Biochemist: The target is a bacterial t-SNARE coiled-coil homology domain-containing protein, with this sequence: MSKRTLTVQDIMLMQRQLEAAEQLNNILGQTVAEIGDVVSGIESATVQDKKVAAALDKIKSAINNLEKKVEEFTKGLK

The starting nanobody, numbered sequentially along its chain, is: EVQLVESGGGVVQPGGSLRLSCVASRIDFSSKSMAWYRQTPGNQRDWLATIMIRGVQGYADSVKGRFTVSRDNAKNTVYLQMNSLRPEDTALYYCRDALGSYWGQGTLVTVSS

Backbone model:
């Protein structure tokens, strides 16, 4: 494998990829917060319905899995 | 019953810094994404930042580059480091389990000369 020095263009591309990863993380953070507002509203309105509570727990688990996958993806960009 | 206690608010001059803390109890803290919000009189709470279970951080445009969210799972604590504070940052600051229904009482930050 040839050894080459990083160019200015190489550094600029790496910076753009880091910025894209940061934007993705910001979008995810806001989206999780917005979903959390919806979930808490539903829980307040339907506190005694076990089927609704189970469905909300599945949604929370799916969001946790999405967070994990986004973290794995954004770490792979570095 | 989940409890969230915010602290570290106070009065600071523009350009100053504050570090807010939020201690959570009776919650499996290490398995929760945590978020910070703020609220001004007459307005709804505004999302500022989320720190995810594995430490990934997301920020609102209004605080990017000035605020840093962090967590210490051993202390069940989430932090908000606020730098380059501006008068428009004056608000009541809340932490939250991002997908939960629990809010703390908030800690007041006042930025004025």
């Amino acid at each position: 494998m040839s050894k080459r020095t990083l160019t200015v263009q190489d550094i600029m591309l790496m910076q753009r990829q880091l910025e894209a990863a940061e934007q993705l993380n910001n979008i995810l953070g806001q989206t999780v917060a917005e979903i959390g507002d919806v979930v808490s509203g539903i829980e307040s309105a339907t506190v005694q319905d076990k089927k609704v509570a189970a469905a909300l727990d599945k949604i929370k688990s799916a969001i946790n899995n999405l967070e994990k996958k986004v973290e794995e993806f954004t770490k792979g960009l570095k | 019953e989940v409890q969230l206690v915010e602290s570290g608010g106070g009065v600071v001059q523009p350009g100053g810094s504050l570090r807010l803390s939020c201690v959570a109890s009776r919650i499996d803290f290490s398995s929760k994404s945590m978020a910070w919000y703020r609220q001004t009189p007459g307005n709804q709470r505004d999302w500022l930042a989320t720190i995810m279970i594995r430490g990934v951080q997301g920020y609102a445009d209004s605080v990017k580059g000035r605020f840093t969210v962090s967590r210490d799972n051993a202390k069940n604590t989430v932090y908000l480091q606020m730098n380059s504070l501006r008068p428009e940052d004056t608000a009541l600051y809340y932490c939250r389990d991002a997908l939960g229904s629990y809010w703390g009482q908030g800690t007041l930050v006042t930025v004025s000369s």

Structural biologist: Every structure and outcome here is computed, and none comes from a binding measurement.

Biochemist: What does S33G do in the nanobody's CDR1?

Structural biologist: It gives a better predicted binder and becomes the template. The serine's hydrogen bond to target E67 disappears, but the backbone of binder I53 and R54 now bonds to that glutamate, and binder M52 reaches target V32. Removing the side chain may let CDR2 settle closer.

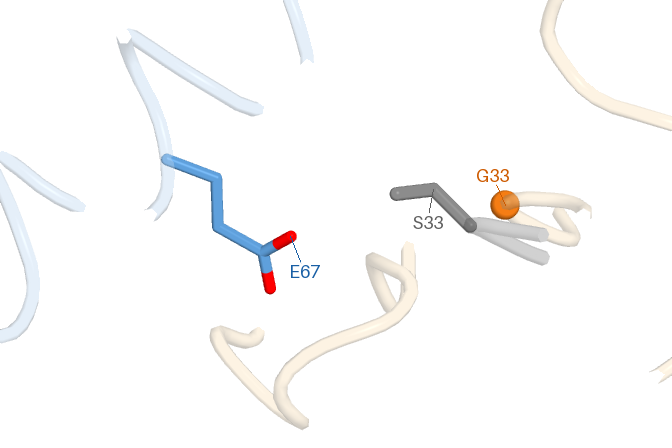
S33G near target E67, with the old side chain in gray, the new in orange and target residues in blue. These views use one predicted model apiece and draw its polar contacts as dashes; some don't hold up in repeat predictions, and the text doesn't count them.

Biochemist: And I53T+R54L, in CDR2?

Structural biologist: That pair is predicted to weaken binding. Threonine adds a hydrogen bond to target E67 but gives up isoleucine's contact with target N64. Leucine loses arginine's salt bridge to target E71 and its backbone bond to E67. Either mutation could be responsible.

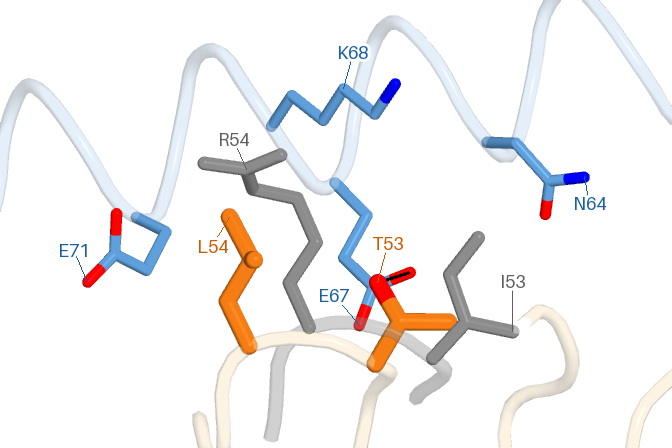
I53T+R54L with target N64, E67, K68 and E71.

Biochemist: What about R54K alone?

Structural biologist: It is a poorer predicted binder. Lysine keeps the charge and the backbone bond to target E67, but loses the E71 salt bridge and the contact with target K68. In this template, arginine's longer reach seems useful.

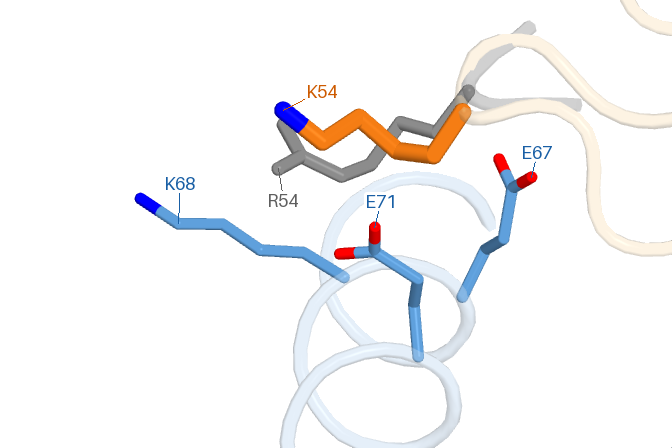
R54K with target E67, K68 and E71.

Biochemist: How does R54Y+R96I fare?

Structural biologist: It is predicted to destabilize the complex. Tyrosine lies against the same target residues as arginine, without the salt bridge. In CDR3, isoleucine loses R96's salt bridge to target D37 and its bond to the backbone of target G36. Giving up charge pairing at both sites is a plausible cause.

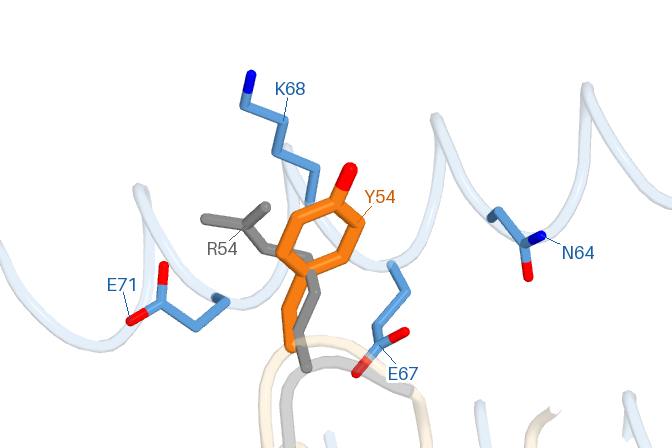
R54Y with target N64, E67, K68 and E71.

Biochemist: What happens with V56N+Y59I in CDR2?

Structural biologist: Binding is predicted to weaken. Asparagine makes hydrogen bonds to target N25 and T74 but loses valine's contacts with target E67, while position 59 keeps its backbone bond to target N26. New polar bonds may not make up for lost nonpolar packing, since they compete with water.

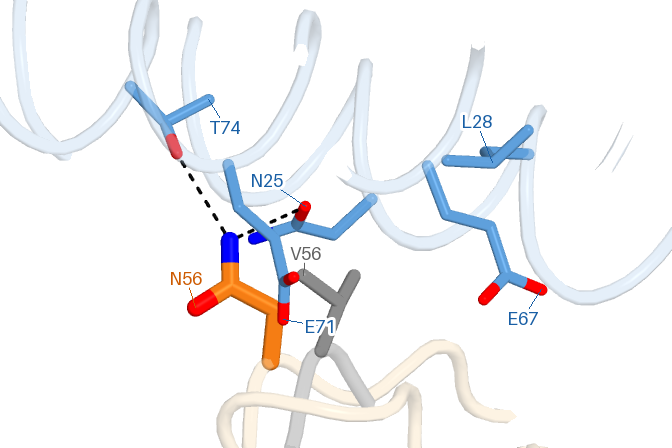
V56N with target N25, L28, E67, E71 and T74.

Biochemist: And Y59H+R96T?

Structural biologist: This mutant is a far poorer predicted binder. Histidine preserves the backbone bond to target N26, but threonine cannot replace arginine's links to target G36 and D37, and binder L99 slips off target V32. Suspicion again falls on losing R96, though it is not changed alone.

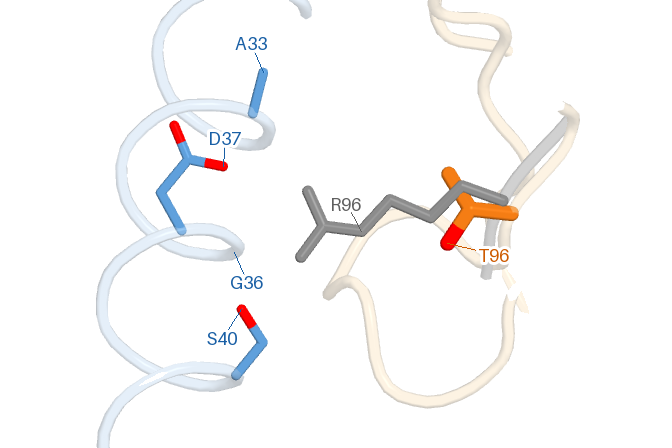
R96T with target A33, G36, D37 and S40.

Biochemist: What does T50Y+V56H do in CDR2?

Structural biologist: It is predicted to destabilize the complex severely, and no reliable binding pose emerges. In the template, T50 sits against target G29 and bonds to its backbone, while V56 fits among target N25, E67 and E71. Rings may be too bulky for one or both sites.

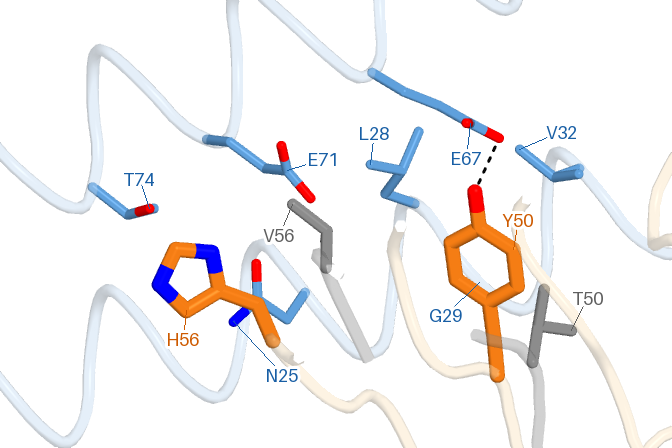
T50Y+V56H with target residues including N25, G29, E67 and E71.

Biochemist: How about M52Y+I53T, in the same loop?

Structural biologist: This pair is predicted to strengthen binding, and it becomes the template. Methionine touched target V32 and E67. Tyrosine spreads across target N25, L28, E67 and E71, and bonds to the backbone of N25 and G29. Threonine trades isoleucine's contacts with target N64 and E67 for hydrogen bonds to E71.

The loop shifts too: binder R54's backbone now bonds to target E71 and K75, and binder T50 leaves G29. A ring with a polar tip plausibly suits this mixed surface, but the gain belongs to the pair.

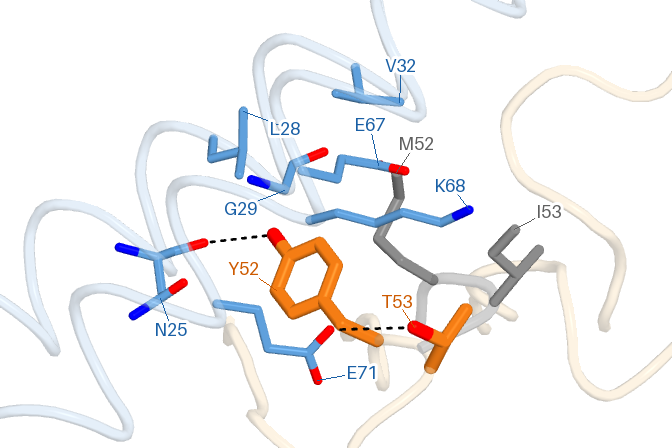
M52Y+I53T with target residues including N25, L28, G29, E67 and E71.

Biochemist: What follows from V56Y+L99Q?

Structural biologist: A much poorer predicted binder, which the prediction cannot place with confidence. V56 nestles among target N25, E71, T74 and K75, and L99 in CDR3 covers target V32, K60 and I63. Tyrosine may crowd the first site, or glutamine may be too polar for the second.

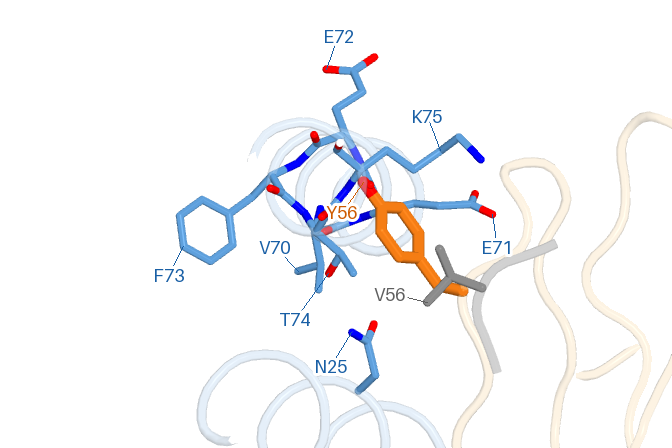
V56Y laid onto the template's pose, with target residues including N25, E71, T74 and K75.

Biochemist: And R54K+S101T?

Structural biologist: Predicted binding is essentially unchanged, so the template stays. Lysine loses arginine's salt bridge, now with target E72, but keeps the backbone bonds to target E71 and K75. In CDR3, threonine retains serine's hydrogen bond to target E43. The shifted CDR2 seems less dependent on arginine.

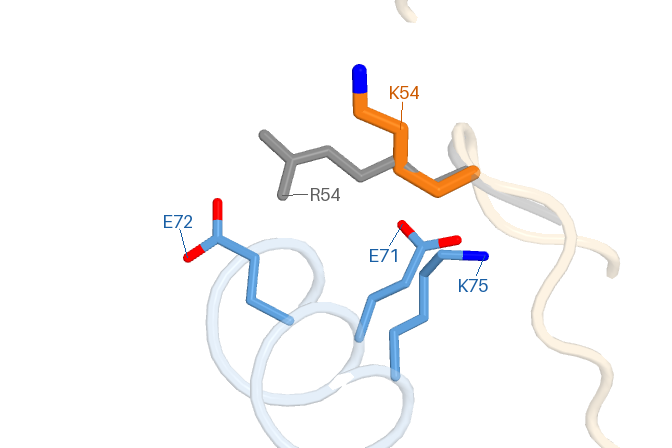
R54K with target E71, E72 and K75.

Biochemist: What about G33S+G100S, in CDR1 and CDR3?

Structural biologist: It is predicted to stabilize the complex and is carried forward as the template. S33 regains its hydrogen bond to target E67, possibly available again now that CDR2 has moved toward E71. S100 makes the same backbone bond to target S40 as glycine did. It might stiffen the loop, but the contacts show no gain there, and neither mutation is isolated.

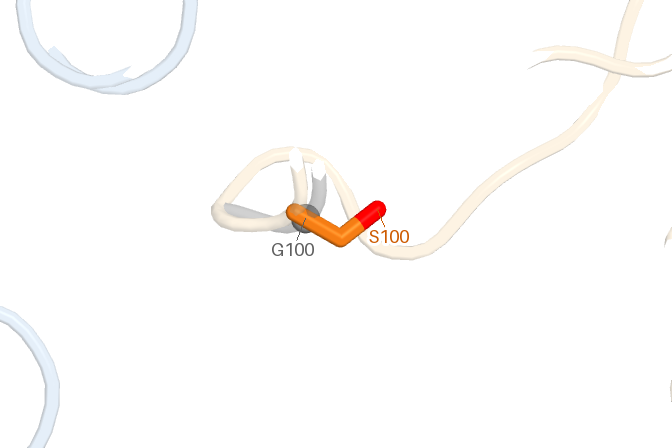
G100S, with no target residue close enough to be drawn.

Biochemist: How does G58S+S101L compare?

Structural biologist: The prediction is for weaker binding. Serine in CDR2 adds contact with target N25 and N26, which glycine only grazed. Leucine rests against target S40 and E43, but the hydrogen bond to E43 goes, as does binder S100's bond to S40. Those losses may matter, or position 58 may be short of room.

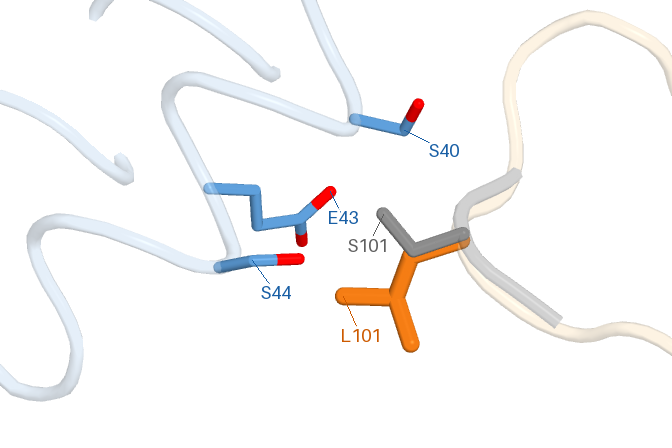
S101L with target S40, E43 and S44.

Biochemist: And A98I+L99N in CDR3?

Structural biologist: That is predicted to weaken binding greatly, leaving no trustworthy pose. A98 just brushes target V32, A33 and G36, so isoleucine may not fit. Asparagine is also shorter and more polar than leucine, probably a poor match for target V32 and I63.

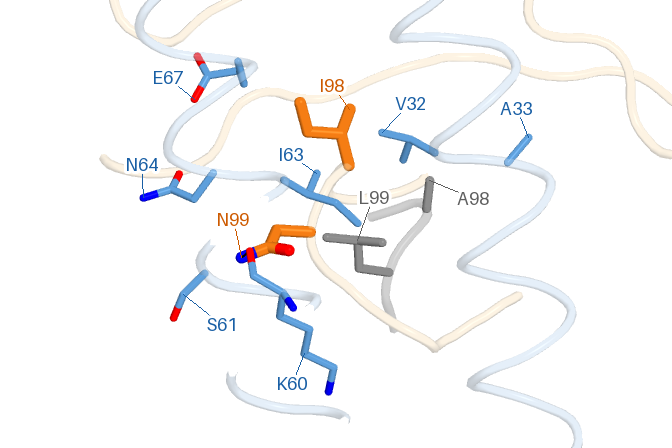
A98I+L99N with target residues including V32, A33, K60 and I63.

Biochemist: What does Y52D+S100N do?

Structural biologist: It makes a far poorer predicted binder, with no dependable placement on the target. Aspartate removes the broadly engaged ring and would put negative charge near target E67 and E71. That seems the likelier cause, since S100 bonds through its backbone, but asparagine could contribute.

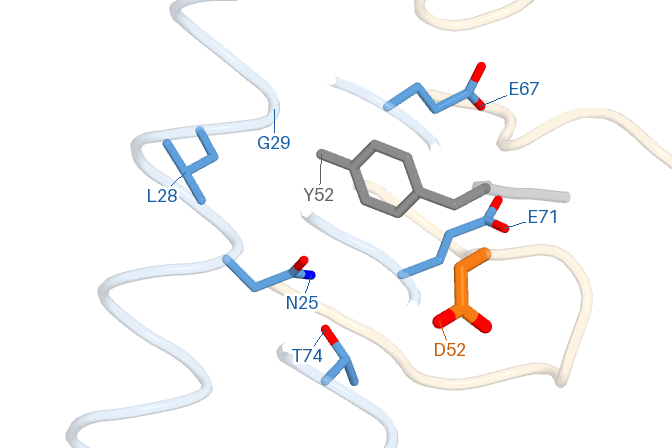
Y52D with target residues including N25, L28, G29, E67 and E71.

Biochemist: What about G55K+Y59L in CDR2?

Structural biologist: Predicted binding stays about level, and the template is kept. Position 55 still bonds to target E71 and position 59 to target N26. Both use their backbone, which probably explains the tolerance.

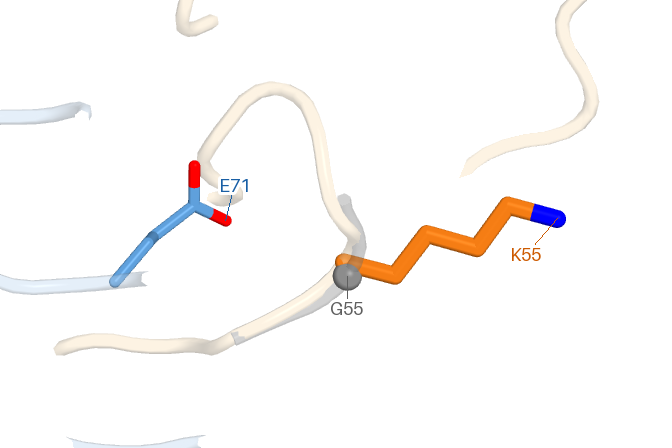
G55K with target E71.

Biochemist: And S101Y alone?

Structural biologist: It makes little difference to predicted binding and is not adopted. Tyrosine lies against target S40 and E43, while the hydrogen bond to E43 and binder S100's bond to S40 vanish. Packing may compensate. Leucine made the same trade, which casts some suspicion on its partner mutation, G58S.

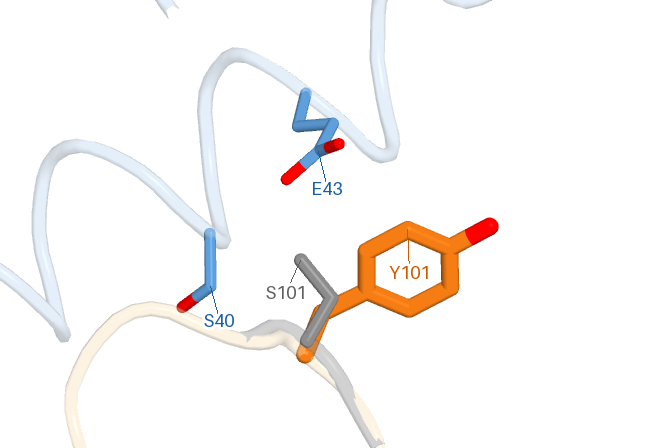
S101Y with target S40 and E43.

Biochemist: How does R54G fare?

Structural biologist: The complex is predicted to be about as stable, so the template stands. Arginine's packing against target E71 and K75 is lost, and binder Y52 and T53 each lose some contact with E71. Glycine keeps the backbone bonds to E71 and K75, apparently what counts at this position now.

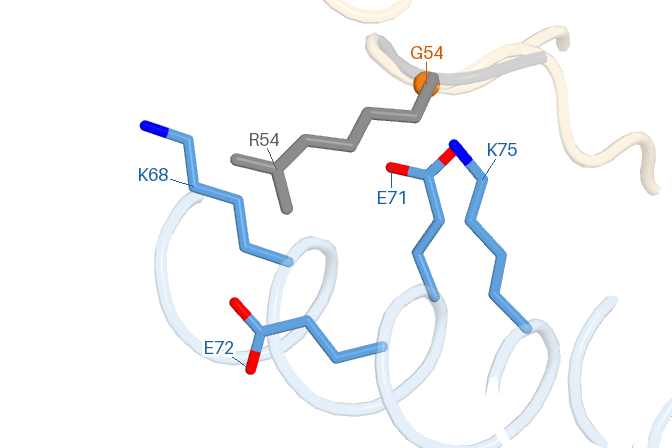
R54G with target K68, E71, E72 and K75.

Biochemist: And R54Y+L99S?

Structural biologist: It is predicted to destabilize the complex sharply, and no convincing pose is found. Serine is too small and polar to cover target V32 and I63 as leucine does. With position 54 tolerating glycine, L99S is the stronger suspect, though tyrosine's bulk could also interfere.

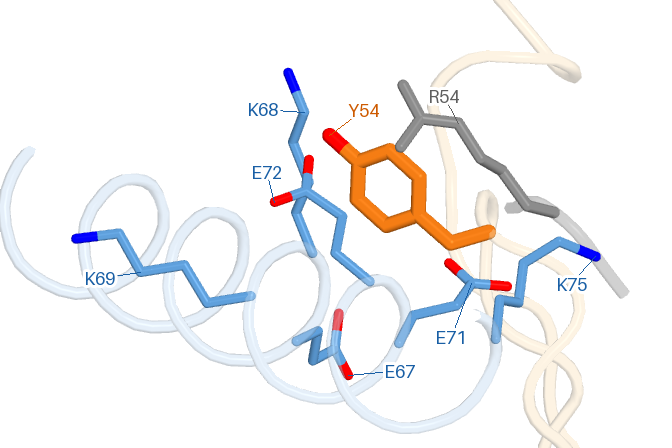
R54Y laid onto the template's pose, with target residues including K68, E71, E72 and K75.

Biochemist: Which design is best overall?

Structural biologist: The template carrying M52Y+I53T+G100S, with position 33 back to serine. It is a far better predicted binder than the start, and its interface is modelled with confidence: EVQLVESGGGVVQPGGSLRLSCVASRIDFSSKSMAWYRQTPGNQRDWLATIYTRGVQGYADSVKGRFTVSRDNAKNTVYLQMNSLRPEDTALYYCRDALSSYWGQGTLVTVSS

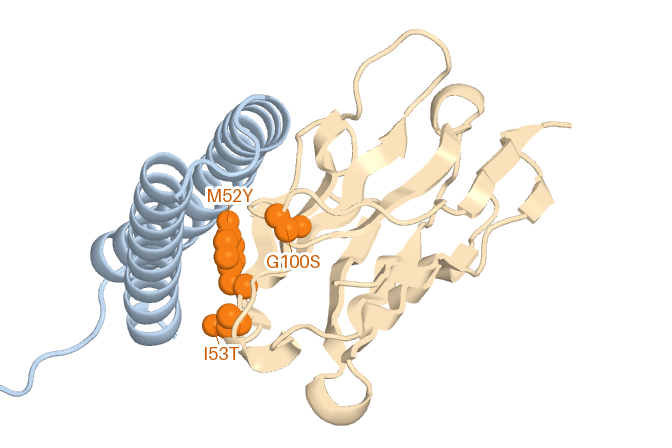
The whole final complex, target pale blue and binder pale orange, with side chains that differ from the start as orange spheres.

Biochemist: So what does this target want from a binder?

Structural biologist: The predictions favor a mix of packing and polar bonds along its helices. In CDR2, that means tyrosine at 52 across target N25, L28 and G29, paired with threonine at 53 bonding to target E71, and a compact valine at 56. In CDR3, they favor arginine at 96 for target D37 and leucine at 99 for target V32 and I63. Binder S33 bonds to target E67, and framework Y37 and W47 lie against target A33.

Binder positions 55, 59 and 101 tolerate some variety, as does 54 once CDR2 has shifted. The changes to avoid are polar residues at 99, losing the charge at 96, an acid at 52, and rings at 50 or 56, though each of those warnings comes from paired mutations.